Interviewer: The target is the molybdopterin synthase sulfur carrier subunit from Actinomycetes: MRITLVIPQMLRSTADGAGRLRLSLEDRATLRQLLDELAISHPALERRLRDETRTLRRYVNFYVDGTECRALDGAATTLSDGAEVRIVPSVAGG

The starting design is an 84-residue minibinder: SNEVRRMQKKAAEYVKTGKKIIEEFRKAGRLEEVEEPAKMLAGASIGFKEAVEKGRKRDAATYLIAIRDATKMLQKYLKEWRAQ

Co-folded model of the target and the binder:
């Protein structure tokens, strides 16, 4: 399964300047599993997204195909093949 | 500890600088141009204080980096605006 991760300008230095990453995940992978894979392939980026307890940092939000993940199943949101996951700076926690 | 105090001083300096820049954009009716770094500065500042309170030094250091990066982007936007 292939997904596109869209990186905000503020975090692109942790991905060698890339604004988008294409990731291969197992079928029916969740947002949490995307972040776990990112911890292996792009650890500097993942460290900016999740804290020591693997909780999303207060300045981070995610949109899955244009819908905020909190309106879905949060980190347990199942991703579809070809999904766009957008990292968005946020003031609201969680 | 000395490390935490040093981080707190640096965070305060970056936040002060960043807020001044945000205010300049707000006064000029251009606040939307700095929305991304402004949101990151605010969120990372809250996260930094929380991490320090909980004794999570590595998380505090990561939030300090986010604060610094947000302020550096605000400084870049200000320089670009003044060069017009």
């Amino acid at each position: 399964m292939r997904i596109t991760l869209v990186i905000p300008q503020m975090l692109r230095s942790t991905a060698d300047g890339a604004g988008r990453l294409r990731l291969s995940l197992e079928d029916r992978a969740t947002l949490r599993q995307l972040l776990d894979e990112l911890a292996i392939s792009h650890p500097a980026l993942e460290r900016r997204l999740r804290d020591e307890t693997r909780t999303l940092r207060r300045y981070v939000n995610f949109y899955v195909d244009g819908t905020e993940c909190r309106a879905l199943d949060g980190a347990a949101t199942t991703l579809s093949d070809g999904a766009e996951v957008r990292i968005v700076p946020s003031v609201a926690g969680g | 500890s000395n490390e935490v105090r040093r981080m707190q001083k640096k965070a305060a300096e970056y936040v002060k600088t960043g807020k001044k820049i945000i205010e300049e954009f707000r006064k000029a009716g251009r606040l939307e141009e700095v929305e991304e770094p402004a949101k990151m500065l605010a969120g990372a500042s809250i996260g930094f204080k929380e991490a320090v309170e909980k004794g999570r030094k590595r998380d505090a250091a990561t939030y300090l980096i986010a604060i610094r990066d947000a302020t550096k982007m605000l400084q870049k936007y200000l320089k670009e605006w003044r060069a017009q």

Where do they meet?

Designer: The binder's second and third helices cover a target surface with nonpolar M10, L11, Y59, P89 and V91, and charged R48, D51, E52, R57 and R58. Every structure and outcome here is computed, with no binding measured. Each design is compared with the parent, the best so far.

Interviewer: Take A to D at position 70, where the binder's alanine grazes target M10. Is the prediction stronger or weaker than the parent?

Designer: Much weaker. The model finds no reliable binding arrangement, probably because a charge is costly beside that nonpolar methionine.

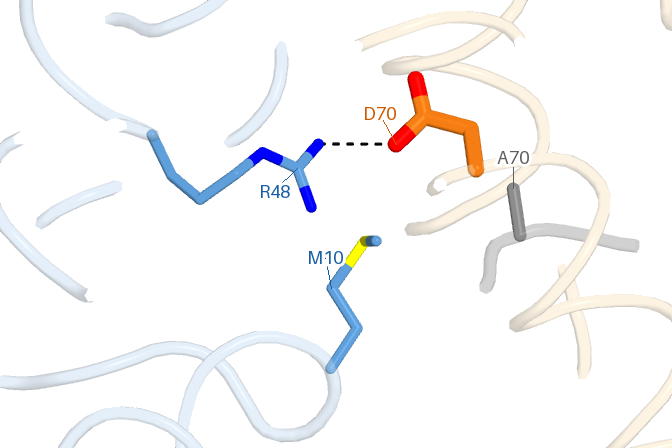
A to D at position 70 near target M10 and R48, with the old side chain gray, the new one orange and target residues blue. In every panel, a dashed line is a polar contact in that particular model; the description keeps to bonds found in a majority of the models.

Interviewer: Rank A to G at position 42 against the parent. The alanine rests on target V91.

Designer: They look equivalent in the prediction, so the parent stays. Glycine only brushes V91, while binder K39 picks up target S90. The methyl group seems dispensable.

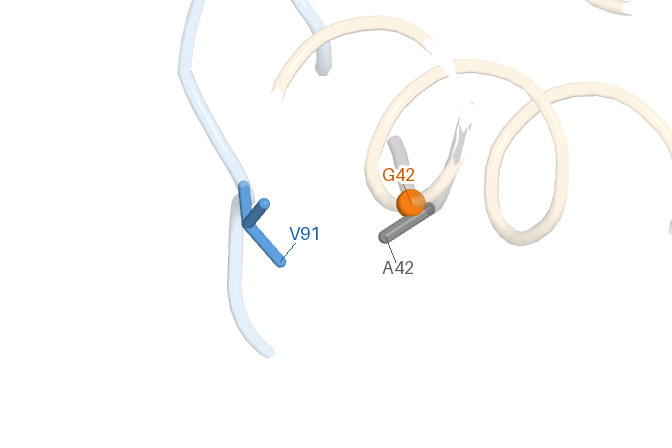
A to G at position 42, with target V91.

Interviewer: G to M at position 43 replaces a glycine lightly touching target R58, Y59 and S90. True or false: predicted binding is about equal?

Designer: False, it is far worse, with no dependable pose. Glycine may let the second helix approach more closely than a long side chain allows.

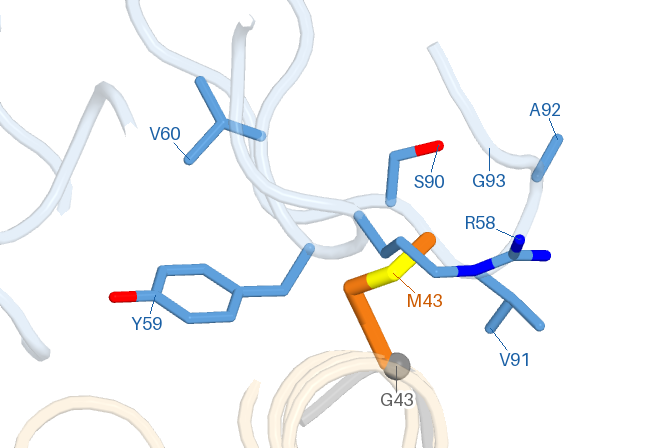
G to M at position 43, overlaid on the parent's pose, with target R58, Y59 and S90 among the residues shown.

Interviewer: M to F at position 40 changes a residue lying against target M10, L11 and Y59. Stronger or weaker?

Designer: Predicted stronger, and this becomes the parent. Phenylalanine keeps those partners and adds target P8 and P89, though binder K39 leaves target V91. The broad ring likely fills this nonpolar patch more completely.

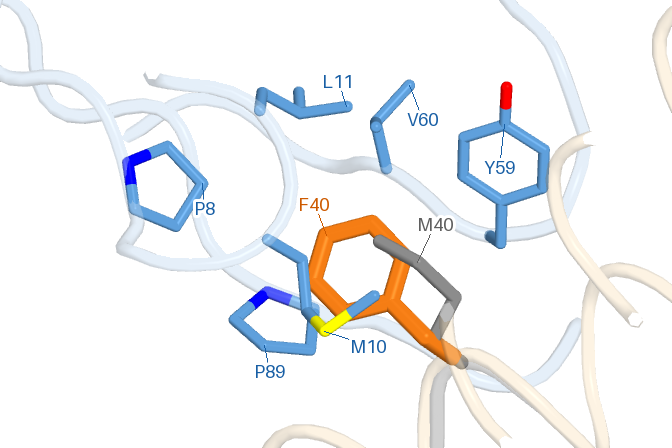
M to F at position 40, with target P8, M10, L11, Y59, V60 and P89.

Interviewer: How does R to Y at position 56 rank? That binder loop arginine leans on target E52.

Designer: Level with the parent in the model, so it is not kept. Tyrosine makes no lasting contact, and binder D59 loses its backbone hydrogen bond to target E52. New contacts may compensate, including binder R58 with target E52 and binder F40 with target V60.

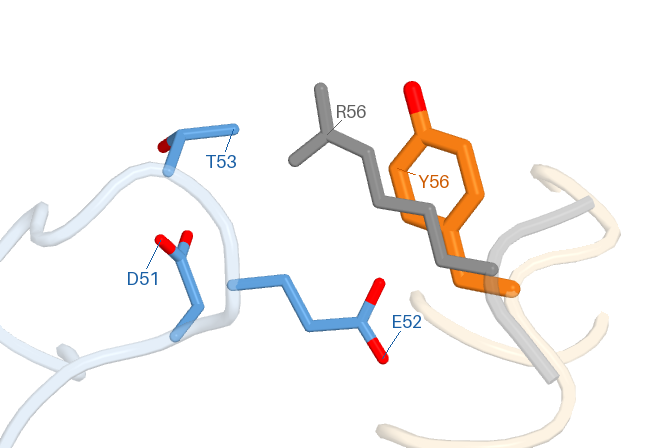
R to Y at position 56, with target D51, E52 and T53.

Interviewer: Consider D to Y at position 59. The binder's aspartate forms a salt bridge with target R57 and hydrogen bonds with target E52, but sits near the like charges of D51 and E52. Is binding about equal?

Designer: No, it is predicted to be far worse, and the binder cannot be placed with confidence. The aspartate's polar network presumably outweighs any repulsion, and a bulky ring may not fit.

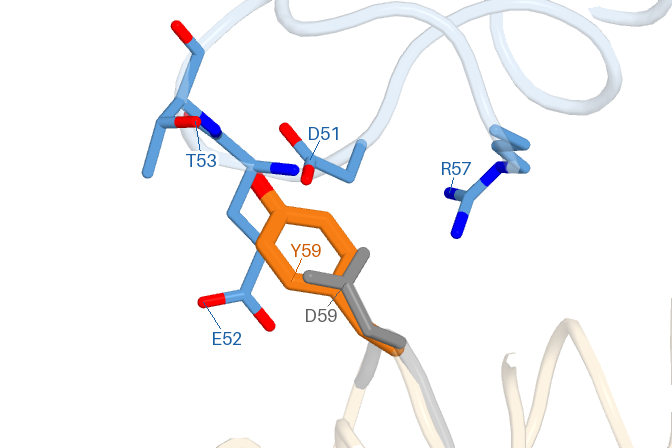
D to Y at position 59, overlaid on the parent's pose, with target D51, E52, T53 and R57.

Interviewer: With Y to E at position 63, the outgoing tyrosine lies against target R57 and Y59. Stronger or weaker?

Designer: Neither; predicted binding is equivalent, and the tyrosine stays. Glutamate forms a salt bridge with target R57, which plausibly offsets the lost ring packing.

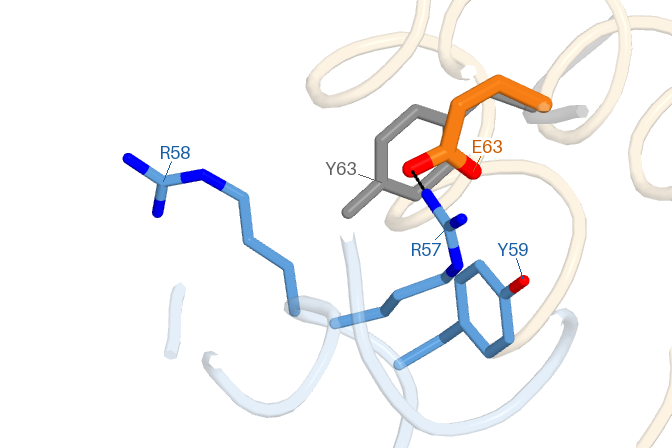
Y to E at position 63, with target R57, R58 and Y59.

Interviewer: Which binds more strongly, the parent or R to E at position 56? Again the arginine's partner is target E52.

Designer: The parent, by prediction. Glutamate finds no stable partner, and binder D59 loses its hydrogen bonds with target E52. Repulsion from the target's acidic loop may contribute.

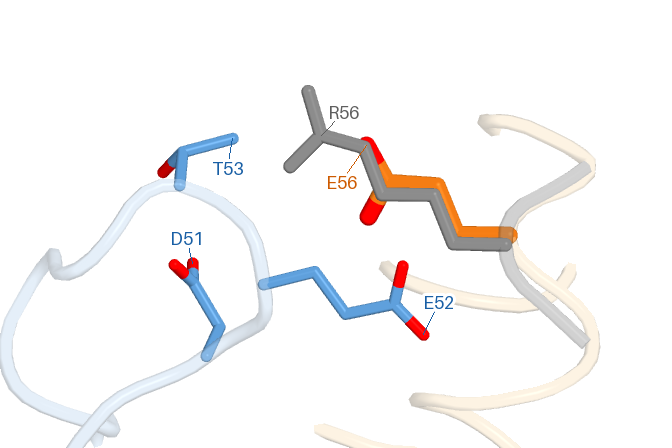
R to E at position 56, with target D51, E52 and T53.

Interviewer: F to L at position 40 replaces the ring touching target P8, M10, L11, Y59 and P89. True or false: they bind about equally?

Designer: False; leucine is predicted to bind much worse. It reaches only M10 and Y59. Being hydrophobic is apparently insufficient without the reach to span the patch.

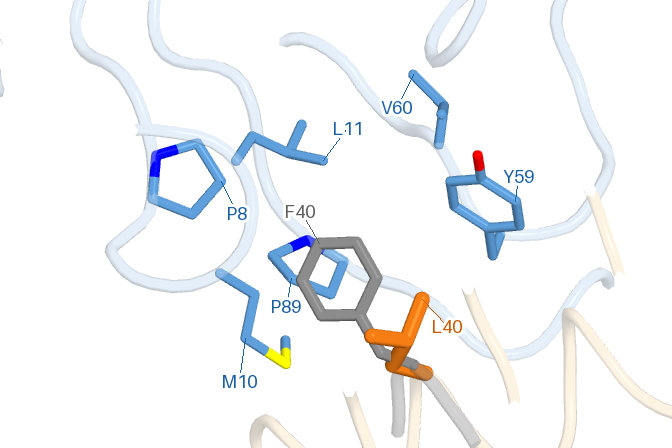
F to L at position 40, with target P8, M10, L11, Y59, V60 and P89.

Interviewer: What about E to F at position 36? The glutamate hydrogen bonds to the backbone of target Q9 and M10, and contacts both residues and P89. Stronger or weaker?

Designer: Far weaker in the prediction, with no convincing pose. Phenylalanine's side chain cannot make those hydrogen bonds, which may anchor the helix.

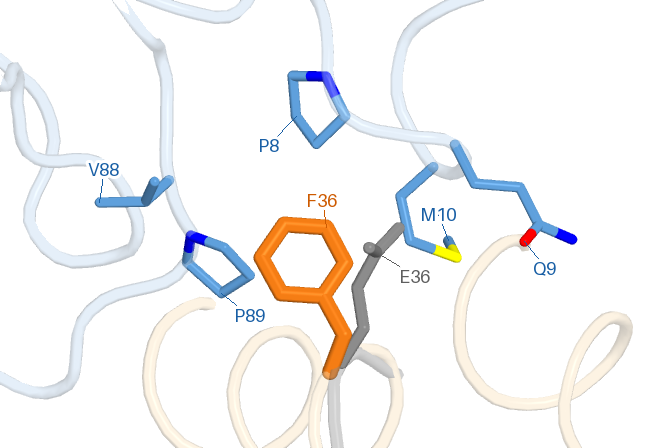
E to F at position 36, overlaid on the parent's pose, with target P8, Q9, M10, V88 and P89.

Interviewer: Rank R to N at position 56, another substitution for the arginine against target E52.

Designer: The parent is predicted stronger. Asparagine hardly reaches E52, and binder D59 loses its hydrogen bonds there. Glutamate did that too, whereas tyrosine preserved the bond to the target's backbone. Supporting D59 may therefore matter more than charge at 56.

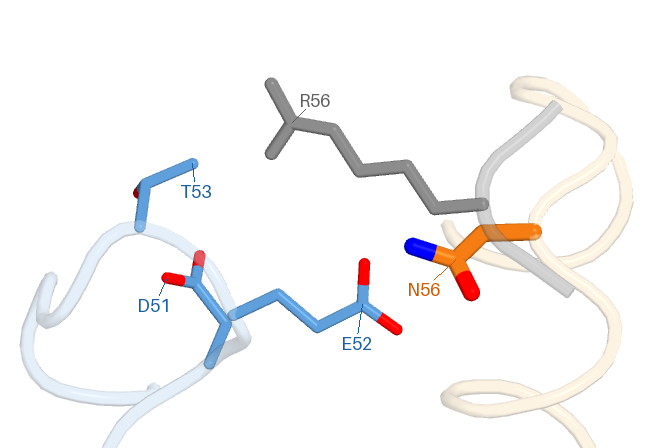
R to N at position 56, with target D51, E52 and T53.

Interviewer: Y to W at position 63 enlarges the ring against target R57 and Y59. Is it true that binding stays about equal?

Designer: No, the prediction is much worse and gives no trustworthy complex. Since tyrosine and glutamate are both tolerated, tryptophan's bulk is the likely problem.

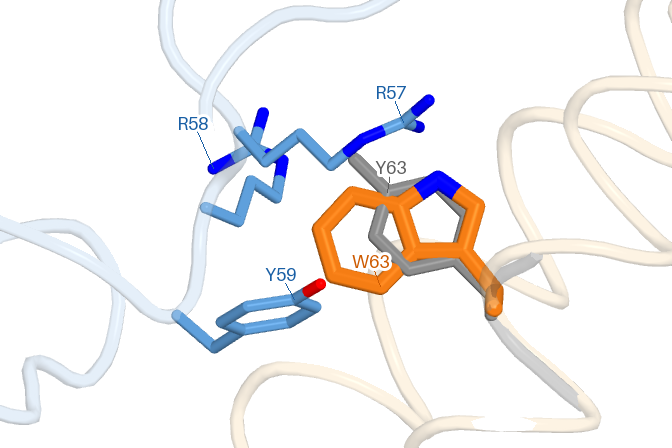
Y to W at position 63, overlaid on the parent's pose, with target R57, R58 and Y59.

Interviewer: Y to E at position 77 replaces a tyrosine hydrogen bonded to target Q9. Stronger or weaker?

Designer: Predicted weaker. Glutamate holds no consistent contact, and binder I46, T62 and A66 lose their packing on target R58, R57 and Y59, respectively. The tyrosine's reach may help seat the whole binder.

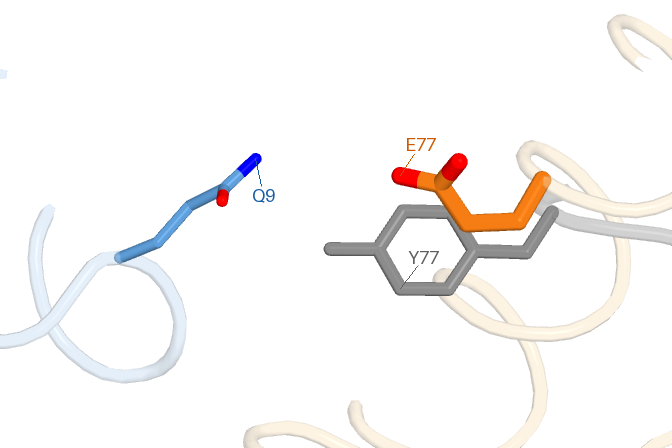
Y to E at position 77, with target Q9.

Interviewer: Where does G to E at position 47 rank? The glycine just skims target R58.

Designer: The variant appears stronger in the model and becomes the parent. Glutamate lies along target R58 and forms a salt bridge with it, the likely source of the gain. Other contacts shift: binder Y63 gains a hydrogen bond to target R57, while binder I46 leaves target R58 and binder R56 leaves target E52.

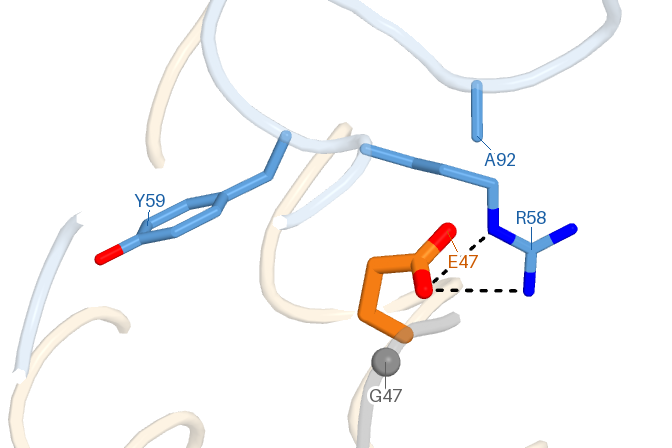
G to E at position 47, with target R58, Y59 and A92.

Interviewer: In E to K at position 36, the glutamate touches target P8, Q9 and M10, bonding to the backbone of the latter two. True or false: binding is about equal?

Designer: False; it is predicted far worse, with no settled placement. Glutamate can accept hydrogen bonds from backbone NH groups, whereas lysine's side chain only donates, which could explain it.

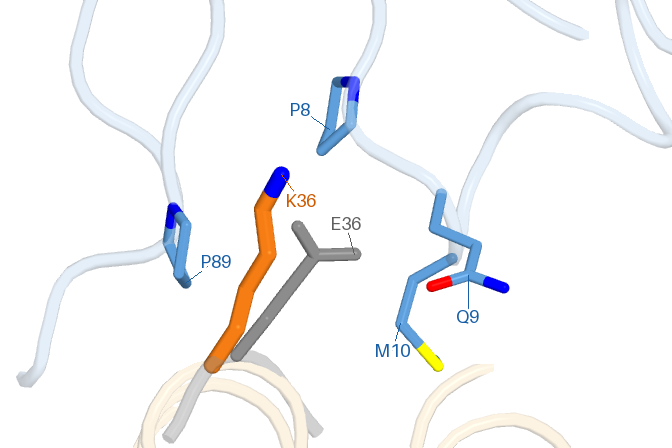
E to K at position 36, overlaid on the parent's pose, with target P8, Q9, M10 and P89.

Interviewer: And E to T at position 36, replacing that same link to the backbone of target Q9 and M10? Stronger or weaker?

Designer: Much weaker by prediction, and the pose is uncertain. Threonine can hydrogen bond but is probably too short. All these replacements suggest a need for both reach and an acceptor.

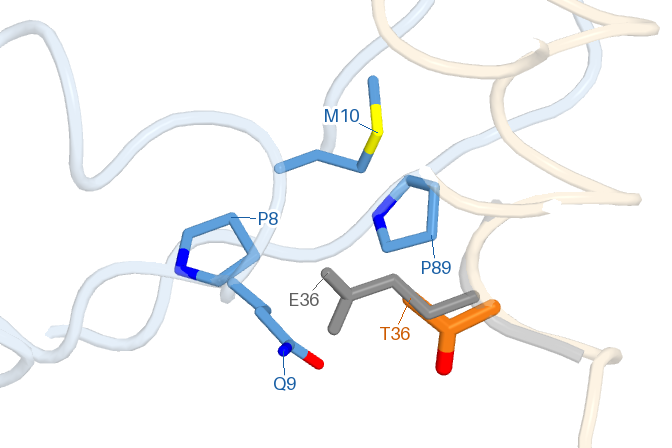
E to T at position 36, overlaid on the parent's pose, with target P8, Q9, M10 and P89.

Interviewer: Rank A to D at position 66, where the alanine has only slight contact with target M10 and Y59.

Designer: The variant is predicted stronger and becomes the parent. Aspartate forms a salt bridge with target R48, and both contacts and hydrogen bonds to target Y59. Unlike at position 70, the charge seems to have suitable polar partners within reach.

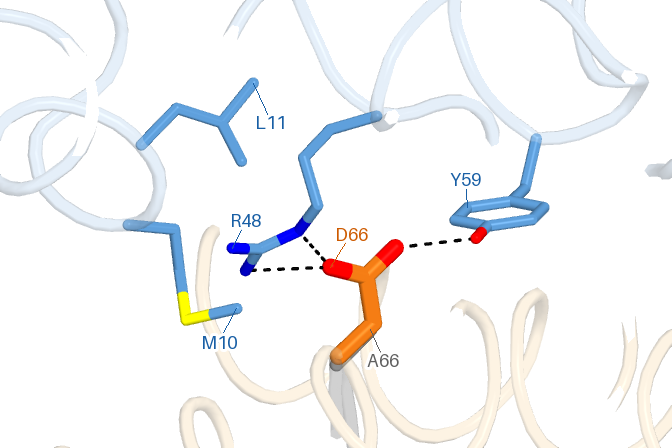
A to D at position 66, with target M10, L11, R48 and Y59.

Interviewer: G to Y at position 43 replaces a glycine now just grazing target Y59. True or false: binding is about equal?

Designer: False; predicted binding is far worse. Tyrosine contacts target Y59, S90 and G93 and hydrogen bonds to the backbone of G93 and G94, so its own contacts do not explain the drop. However, binder E36 loses packing on target P8 and Q9, and binder K39 on target P89. As with methionine, bulk here may displace the helix.

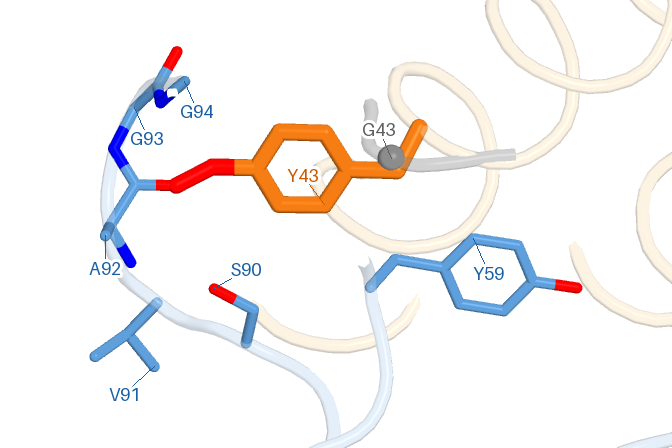
G to Y at position 43, with target Y59, S90, V91, A92, G93 and G94.

Interviewer: Which design is best overall?

Designer: The one carrying M to F at position 40, G to E at position 47 and A to D at position 66. It is predicted to bind far better than the start, with a confidently modelled interface: SNEVRRMQKKAAEYVKTGKKIIEEFRKAGRLEEVEEPAKFLAGASIEFKEAVEKGRKRDAATYLIDIRDATKMLQKYLKEWRAQ

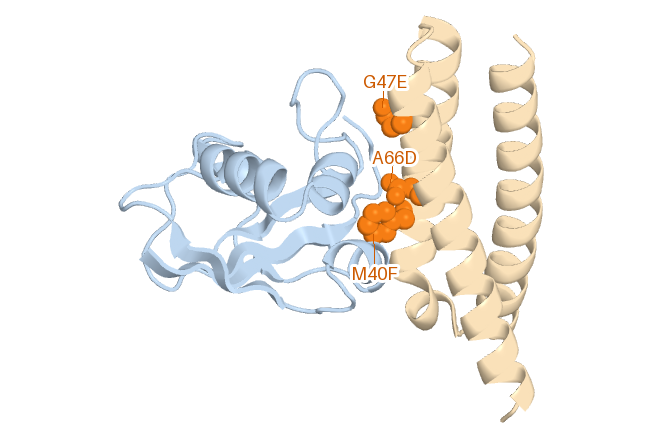
The final complex, with the target pale blue, the binder pale orange and side chains that differ from the start as orange spheres.

Interviewer: What does this target want from a binder?

Designer: The predictions favor a broad aromatic ring at binder position 40, covering target P8, M10, L11, Y59 and P89. Around it they favor acidic side chains with specific partners: binder E36 for the backbone of target Q9 and M10, binder E47 for target R58, binder D59 for target R57 and E52, and binder D66 for target R48 and Y59.

Elsewhere on the binder, they favor glycine at 43, alanine at 70 and tyrosine at 77 to reach target Q9. Position 42 tolerates glycine, 56 takes arginine or tyrosine, and 63 takes tyrosine or glutamate, though those alternatives are tested only in earlier parents.

They disfavor replacing binder E36 or D59, leucine at 40, bulk at 43, glutamate or asparagine at 56, tryptophan at 63, and an acid at 70 or 77.